Antibody Fv against a Lactobacillaceae 4'-phosphopantetheinyl transferase

The site on this target poses a mixed chemical problem. W36, I39, F40, P45 and Y46 offer a greasy, largely aromatic surface, but basic residues (K13, K21, R33, K43, K48) surround it, with the acidic E16 at one edge. A binder has to bury the first group while satisfying the charges and exposed backbone of the second. The target is a 4'-phosphopantetheinyl transferase superfamily protein, a family that attaches the phosphopantetheine arm to carrier proteins. All structures here are modelled, and every statement about binding is a prediction from a score of the modelled interface, not a measurement.

Target sequence: MIIGIGTDIQEIKRIENILIKYDQLVIGEIYSREEWTSIFNSKTPYLKATILFSMKESVTKAMGTGFRGFKFSDIVVEFGDKINIKILPNNLYEYKHANFHCTFSYSESLVYTTVILERKHA

Binder residues carry the prefix H: (heavy chain) or L: (light chain), and target residues have none. Numbering runs sequentially along each chain, so it does not follow the usual antibody schemes. The reference is the best design so far, and it changes only when a trial beats it.

Starting design, the first reference: VH: EVQLVESGGGVVQPGGSLRLSCAASGFNINIYLMHWVRQAPGKGLEWVSVIFGGGSYTYYADSVKGRFSISRDDSKNSLYLQMNSLRTEDTALYYCAKNGFLSYLDKDDNPSGIDVWGQGTTVTVSS VL: QSVLTQPPSASGTPGQRVTISCSGSSSITDDSAVNWYQQLPGTAPKLLIYSDDKRPSGVPDRFSGSKSGTSASLAISGLQSEDEADYYCAAGVNDGKYVFGGGTKLTVL

In silico complex, binder last:
């Protein structure tokens, strides 16, 4: 059963400016250690940073909660055969039996993400 | 002019310690990933360590992990490498190096690689 | 095994095109940035190619990079005697380490 949907559009230039402007401790509240390392290693680091940021926006919109009590680094986006979402710490997340279905598209300047939150039938 | 100047190299015996310093000028290191890279005489480049902006994350090559400690002092625009329990195989020219990621230059000059290198400081570990 | 493997040497004559390979292990992915460094004799390395195929300002366009899957290549067109140097590929890996290939000594005959 679909219990939420979120979408987000993000300018790559905006994320570049955030990364340059903000203190690195603030950056650690946006990206996990693993996410930040993956950005650094990427051939398109600002694109990857923007996809990760936009994905976290879409996750929070699909959950229907504000940013009260959450850091973006608590929402960990993992790339693989499919995009996986982990919410850390897990005990703060009431939807532990839910699946996140995630996708993205981009242009030279924009990233678009969509997240569908589905409740497991188990 | 953008420069990195290493110092603190010297001759030590095995088991000894050295502290390398790197002074940056012409830019502020505060947001940049900073590296140490070494080159043994007649050998290739070997990456040693990296420290992320603000000192939030550090990584080390397996050959030095537990013995070397990278640090930065952004107020002094300086990078450091504390080297303990030195071995003869640590003998090398040690480069201070800046990653180009997060450069303030336009996007045509936004390299992901190491874009600024010092001239290096020599460490010799011998009995 | 080495994360990045390069031939130990390459050679060419002035005006020819030379390629230098860099083979990545499973630690290298399609998204991994492969960078290339030139080290002239007695000097510090210089960034030659970044993010697989991009040139920093001041690097001539006769230097080009490419990557297919986990394998990267540096090409030098119109080979010149001053291109005689050591060439290194490098990339970051998932555990936060940065890795250099073993280097390729290019001789201009």
């Amino acid at each position: 059963m679909i219990i939420g949907i979120g979408t987000d559009i993000q300018e790559i230039k905006r994320i570049e400016n955030i990364l340059i402007k903000y203190d690195q401790l603030v950056i650690g509240e946006i990206y996990s250690r693993e996410e930040w390392t993956s950005i650094f290693n990427s051939k398109t680091p600002y694109l990857k940073a923007t996809i990760l940021f936009s994905m976290k926006e879409s996750v929070t919109k699909a959950m229907g909660t504000g940013f009260r009590g959450f850091k973006f680094s608590d929402i960990v986006v993992e790339f693989g055969d499919k995009i996986n979402i982990k919410i850390l710490p897990n005990n703060l997340y009431e939807y532990k039996h839910a699946n996140f279905h995630c996708t993205f598209s981009y242009s030279e300047s924009l990233v678009y993400t969509t997240v569908i939150l589905e409740r497991k039938h188990a | 002019e953008v420069q990195l100047v290493e110092s603190g190299g010297g001759v030590v015996q095995p088991g000894g310690s050295l502290r390398l310093s790197c002074a940056a000028s012409g830019f502020n290191i505060n947001i940049y990933l900073m590296h140490w890279v070494r080159q043994a005489p007649g050998k290739g480049l070997e990456w040693v360590s990296v420290i992320f902006g603000g000192g939030s994350y550090t990584y080390y090559a397996d050959s030095v992990k537990g013995r070397f400690s990278i640090s930065r002092d952004d107020s002094k625009n300086s990078l450091y490498l504390q080297m303990n329990s030195l071995r003869t195989e640590d003998t090398a020219l040690y480069y201070c190096a800046k990653n180009g990621f997060l450069s303030y230059l336009d996007k045509d000059d936004n390299p992901s690689g190491i874009d600024v290198w010092g001239q290096g400081t020599t460490v010799t570990v011998s009995s | 095994q080495s994360v990045l493997t390069q031939p130990p040497s390459a050679s060419g004559t002035p005006g020819q095109r030379v390629t230098i390979s860099c083979s990545g292990s499973s630690s290298i992915t399609d998204d991994s940035a492969v960078n290339w460094y030139q080290q002239l004799p007695g000097t510090a390395p210089k960034l030659l190619i970044y993010s697989d195929d991009k040139r920093p300002s001041g690097v001539p366009d006769r230097f080009s990079g490419s990557k297919s899957g986990t394998s990267a290549s540096l090409a030098i067109s119109g080979l010149q005697s001053e291109d005689e140097a050591d060439y290194y590929c490098a990339a970051g890996v998932n555990d936060g380490k940065y890795v250099f290939g073993g280097g390729t000594k290019l001789t201009v005959l």

Trial 1 makes the substitutions H:Y57F/H:S112G/L:D52G. In CDR-H2, H:Y57 packs on R33 and W36; H:S112, in CDR-H3, has no steady contact; L:D52, in CDR-L2, packs on K43. The combination is predicted to be damaging, and the reference stays. H:F57 still covers R33 and W36, but L:G52 no longer touches K43, and nearby heavy-chain contacts with R33, F40 and Y46 are lost. Glycine has no side chain to lay against the lysine, which may be part of the cost.

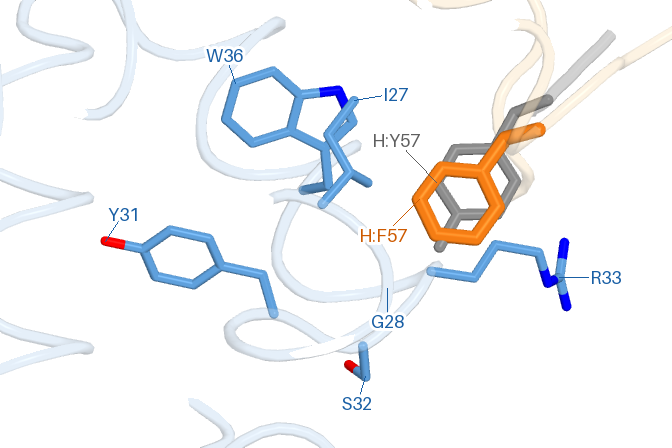
H:Y57F beside target residues R33 and W36, with the old side chain gray, the new one orange and the target blue. These views use one predicted model apiece and draw its polar contacts as dashes; the description keeps to bonds found in a majority of the models.

Trial 2 tests H:N30S/H:T58L/L:S51Y. H:N30 has no steady contact. H:T58 bonds to R33 through its backbone, and the side chain of L:S51 hydrogen-bonds to the backbone of K43 and packs on that residue. By the score the triple is inferior, so nothing carries forward. H:L58 keeps its backbone bond, while L:Y51 packs on K43 and P45 but loses the hydrogen bond. L:D52 gains a salt bridge with K43 and H:Y104 packs on T44, so the contacts do not readily explain the fall; the lost bond at L:51 is one possible cost.

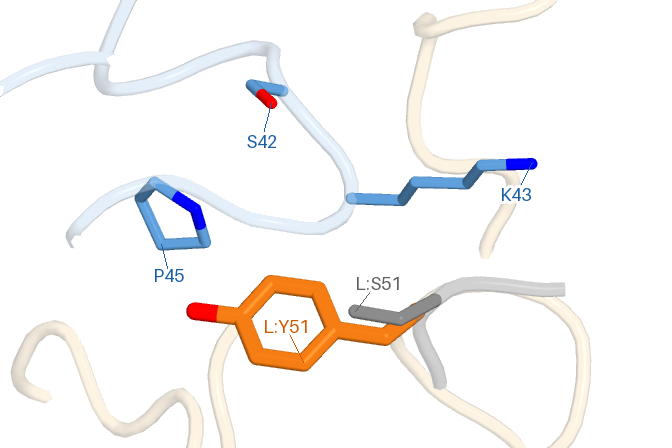
L:S51Y near target residues S42, K43 and P45.

In trial 3, H:Y59S/H:F101Y changes two aromatic positions. H:Y59 hydrogen-bonds to R33 and T37 and packs on R33; H:F101, in CDR-H3, packs on I39, F40 and P45. Predicted affinity falls, and the reference is kept. H:S59 makes no steady contact and H:Y101 only grazes Y46. Serine is probably too short to replace tyrosine here, though the trial cannot separate the two losses.

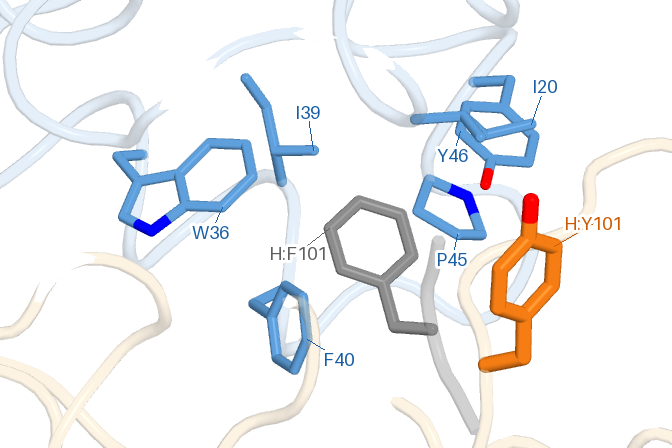
H:F101Y among target residues W36, I39, F40, P45 and Y46.

Trial 4 combines H:G53A/H:G54P/L:G96R. The two CDR-H2 glycines lie at the margin near Q24, and L:G96, in CDR-L3, just reaches T37. The set is predicted to be strongly damaging and is dropped. H:A53 and H:P54 now pack on Q24. L:R96 packs on E34 and T37 and forms a salt bridge with E34, but it also sits close to R33, and L:V93 loses its backbone bond to N41. Repulsion between the two arginines is a plausible contributor.

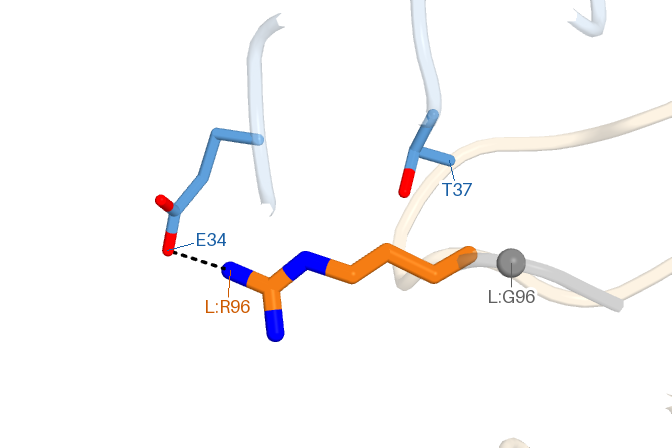
L:G96R with target residues E34 and T37.

Trial 5 is H:I31K/H:Y104K. H:I31, in CDR-H1, makes marginal contact with I20 and Q24, and H:Y104, in CDR-H3, does the same with I20. This pair is predicted to be advantageous, and both lysines enter the reference. The side chain of H:K31 hydrogen-bonds to the backbone of I20 and packs on that residue, as does H:K104 by packing alone. A lysine can offer a long carbon chain to a greasy neighbour and a polar end to exposed backbone, which likely suits this edge.

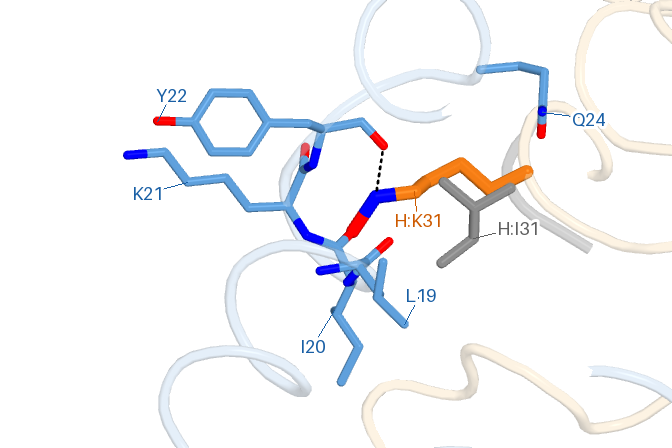
H:I31K around target residues L19, I20, K21, Y22 and Q24.

On the new reference, trial 6 applies H:Y57F/H:F101I/L:A33M. H:Y57 lies on R33 and W36, and H:F101 now packs on W36, I39, F40, P45 and Y46. L:A33, in CDR-L1, shares a backbone-to-backbone bond with N41 and packs on K43. Predicted affinity falls a long way, and the reference stands. H:F57 keeps its packing and adds S32, but H:I101 has only a faint contact with F40. L:M33 packs more widely yet loses the backbone bond, and H:K31 lets go of I20. Isoleucine is smaller than phenylalanine and has no ring, so it may fill the greasy surface poorly.

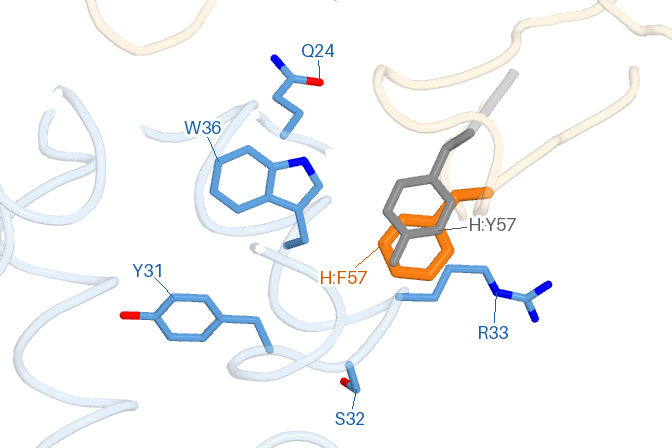
H:Y57F beside target residues S32, R33 and W36.

Trial 7 brings H:N99Q/L:G96V. H:N99, in CDR-H3, packs on F40, and L:G96 is at the fringe near T37. The pair comes out inferior by the score and is set aside. H:Q99 actually gains hydrogen bonds to N41 and to the backbone of F40, while L:V96 finds no steady partner. Elsewhere H:K31 stops packing on I20, H:Y57 leaves W36 and H:Y59 loses its bond to T37. These losses may outweigh the local gain, but why they occur is not clear.

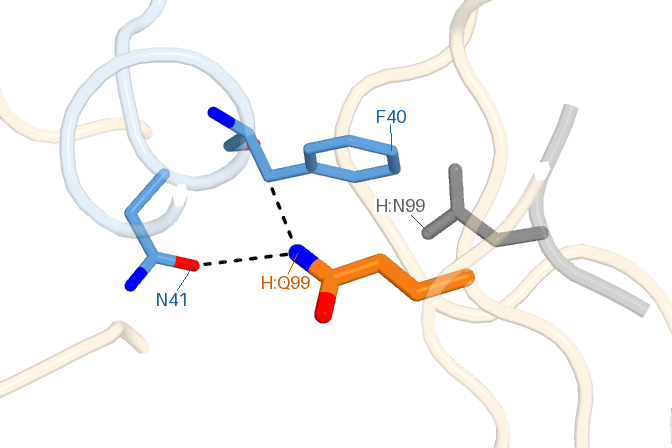
H:N99Q with target residues F40 and N41.

Trial 8 consists of H:K31Y/H:L102F/L:S51Q. H:K31 holds I20 by packing and by a bond to its backbone; H:L102, in CDR-H3, packs on L19, W36 and Y46; L:S51 bonds to the backbone of K43 and packs there. Together the changes are predicted to be damaging, so the reference is unchanged. H:Y31 shifts to D23, H:F102 keeps only W36, and L:Q51 swaps K43 for P45. Tyrosine's rigid ring may not replace lysine's flexible chain at I20, but three changes are tangled together here.

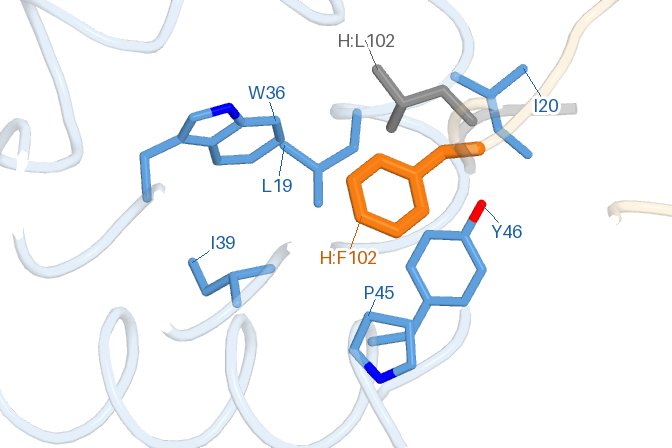
H:L102F among target residues L19, W36, P45 and Y46.

Trial 9 introduces H:L33A/H:G53A/H:L105S. H:L33, in CDR-H1, packs on F40, H:G53 lies at the margin near Q24, and H:L105, in CDR-H3, has no steady contact. The triple is superior by the score, and all three substitutions join the reference. H:A33 still packs on F40 and H:A53 stays marginal. H:S105 hydrogen-bonds to E16 through both side chain and backbone, and the backbone of H:S103 now bonds to Y46. A small polar residue plausibly suits the acidic E16 better than leucine, though the gain belongs to the set.

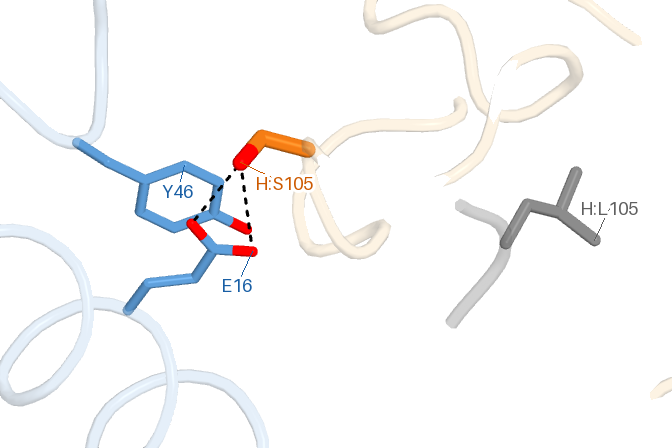
H:L105S near target residues E16 and Y46, with the old binder laid onto the new pose.

Trial 10 tries H:F52V/L:G92A. H:F52, in CDR-H2, packs on W36 and F40, and L:G92, in CDR-L3, sits at the edge of N41. The score drops heavily, and neither change is kept. H:V52 hardly reaches W36, H:Y59 loses its bond to R33, and L:A92 gains packing on N41. Valine is smaller than phenylalanine and lacks its ring, a likely reason for the poorer cover.

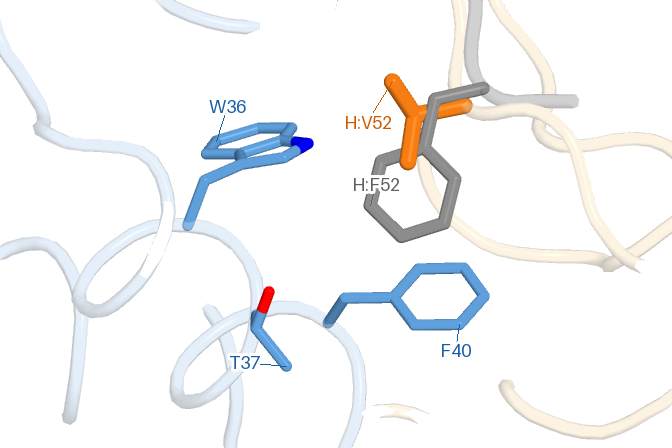
H:F52V beside target residues W36, T37 and F40.

Trial 11 pairs H:Y57I/L:D31W. H:Y57 covers R33 and W36. L:D31, in CDR-L1, hydrogen-bonds to S42, makes a backbone-to-backbone bond with K43 and forms a salt bridge with K48. Predicted affinity declines, leaving the reference in place. H:I57 retains R33 but not W36. L:W31 keeps the backbone bond to K43 and packs on L47, K48, I51, F79 and F104, at the price of the salt bridge. Greasy contact may not repay the lost charge pairing on this basic side.

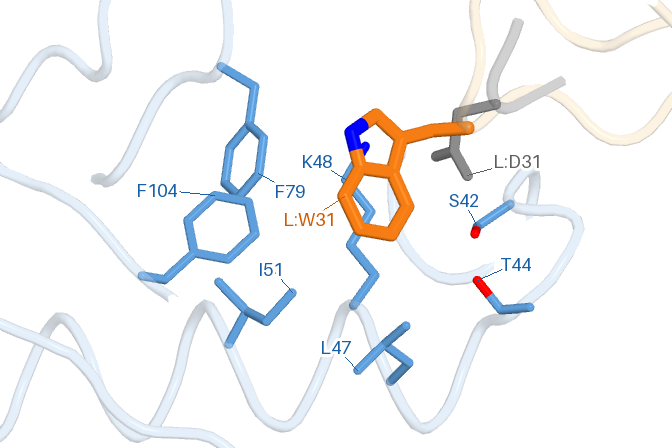
L:D31W with target residues L47, K48, I51, F79 and F104.

Trial 12 makes H:L102G/L:D30E. H:L102 packs on W36 and Y46; L:D30, in CDR-L1, bonds to K43 through its backbone and pairs with it by charge. The result is predicted to be tolerated, about level with the reference, which is retained. L:E30 preserves both interactions. H:G102 nearly loses Y46, but H:N110 moves in to pack on and hydrogen-bond to that residue, which may compensate.

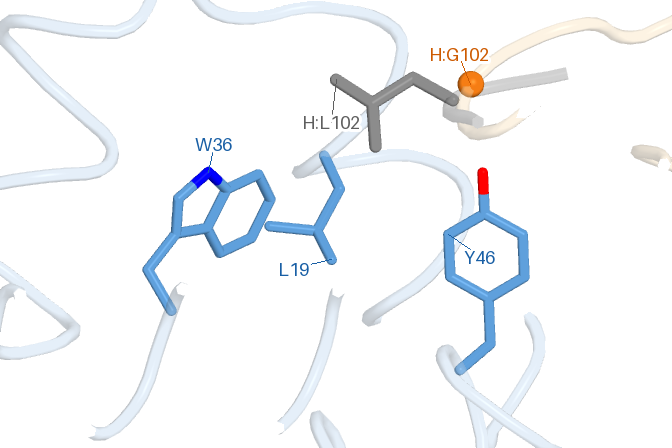
H:L102G near target residues W36 and Y46.

In trial 13 the substitutions are H:A33D/H:Y57F. H:A33 packs on F40, and H:Y57 on R33 and W36. This is strongly damaging by prediction, and the reference holds. H:D33 scarcely meets F40, H:F57 keeps R33 but not W36, and the backbone bond from H:S103 to Y46 disappears. A charged aspartate is probably a poor neighbour for the greasy F40.

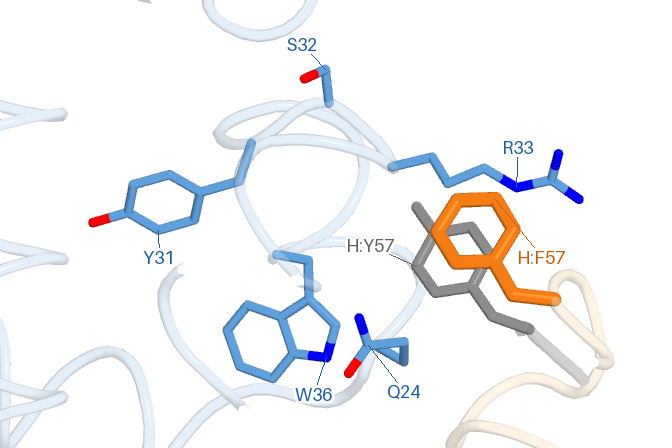
H:Y57F beside target residues R33 and W36.

Trial 14 examines H:Y59F/L:G92E. H:Y59 hydrogen-bonds to R33 and T37 and packs on R33; L:G92 is marginal at N41. The pair is far inferior by the score and is not adopted. H:F59 packs on R33 and T37 without hydrogen bonds, and L:E92 packs on T37 and N41 and bonds to N41. Meanwhile H:F101 comes away from W36, F40 and P45. Phenylalanine lacks the hydroxyl that tyrosine can use for polar contacts, which may explain part of the drop.

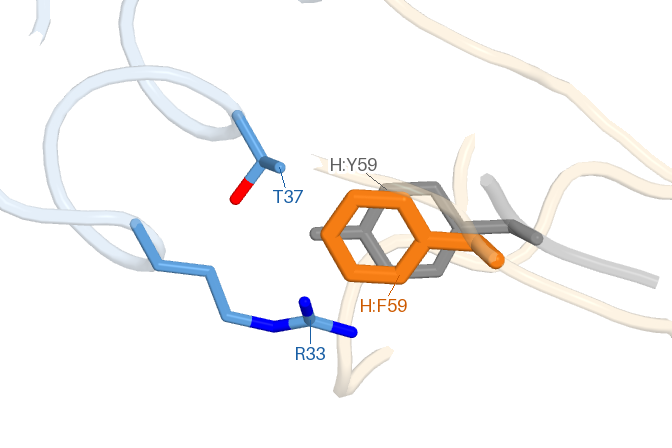
H:Y59F with target residues R33 and T37.

Trial 15 carries H:S105K/L:D52Y. H:S105 bonds to E16 through side chain and backbone, and L:D52 packs on K43. The score barely moves, so the change is predicted to be tolerated but is not carried forward. H:K105 has no steady contact, and H:S103 loses its backbone bond to Y46. L:Y52 still packs on K43, and that retained contact may help to offset the losses.

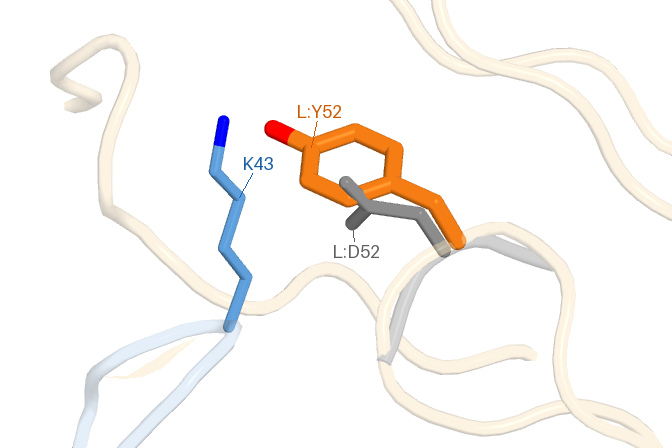
L:D52Y beside target residue K43.

The best design is therefore the reference set in trial 9, which carries H:I31K, H:L33A, H:G53A, H:Y104K and H:L105S. It is predicted to be far superior to the starting design, with a confidently modelled interface.

Best design: VH: EVQLVESGGGVVQPGGSLRLSCAASGFNINKYAMHWVRQAPGKGLEWVSVIFAGGSYTYYADSVKGRFSISRDDSKNSLYLQMNSLRTEDTALYYCAKNGFLSKSDKDDNPSGIDVWGQGTTVTVSS VL: QSVLTQPPSASGTPGQRVTISCSGSSSITDDSAVNWYQQLPGTAPKLLIYSDDKRPSGVPDRFSGSKSGTSASLAISGLQSEDEADYYCAAGVNDGKYVFGGGTKLTVL

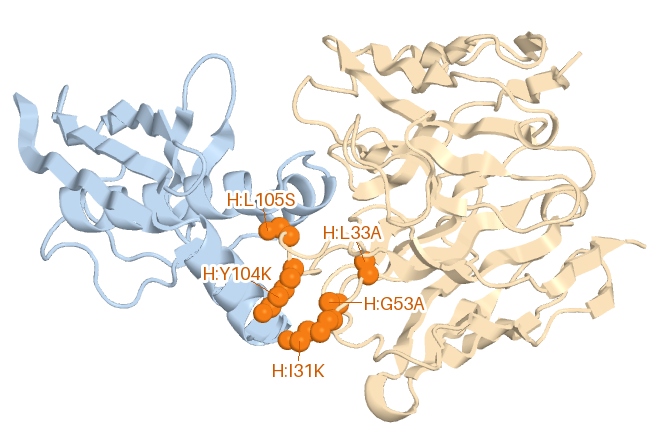
The whole final complex, target pale blue and binder pale orange, with the side chains that differ from the start as orange spheres.

What the predictions favor is an aromatic heavy-chain core inside a polar, charge-matched rim. H:F52 and H:F101 cover W36, F40 and their neighbours, and every trial that replaces either one scores worse. H:Y59 appears to need both its ring and its hydroxyl, since serine and phenylalanine both appear in losing sets. H:Y57 is best left alone, although its substitutions always came with others. H:33 does well as a small, uncharged alanine against F40, and aspartate there is best avoided. H:102 looks more forgiving, as even glycine is tolerated in its pairing.

At the I20 edge, lysines at H:31 and H:104 are favored as a pair. Serine at H:105 can bond to E16, but lysine scores about the same in its pairing, so that contact may matter little.

The light chain faces K43 and K48, where acids suit L:30 and L:31. At L:30 glutamate serves about as well as aspartate. L:52 seems to need a side chain that rests on K43, not necessarily an acid. Small residues at L:33, L:51, L:92 and L:96 are the safer choice, because every larger replacement falls in a losing set. Above all, avoid adding positive charge beside R33, or trading the core aromatics for smaller aliphatic residues.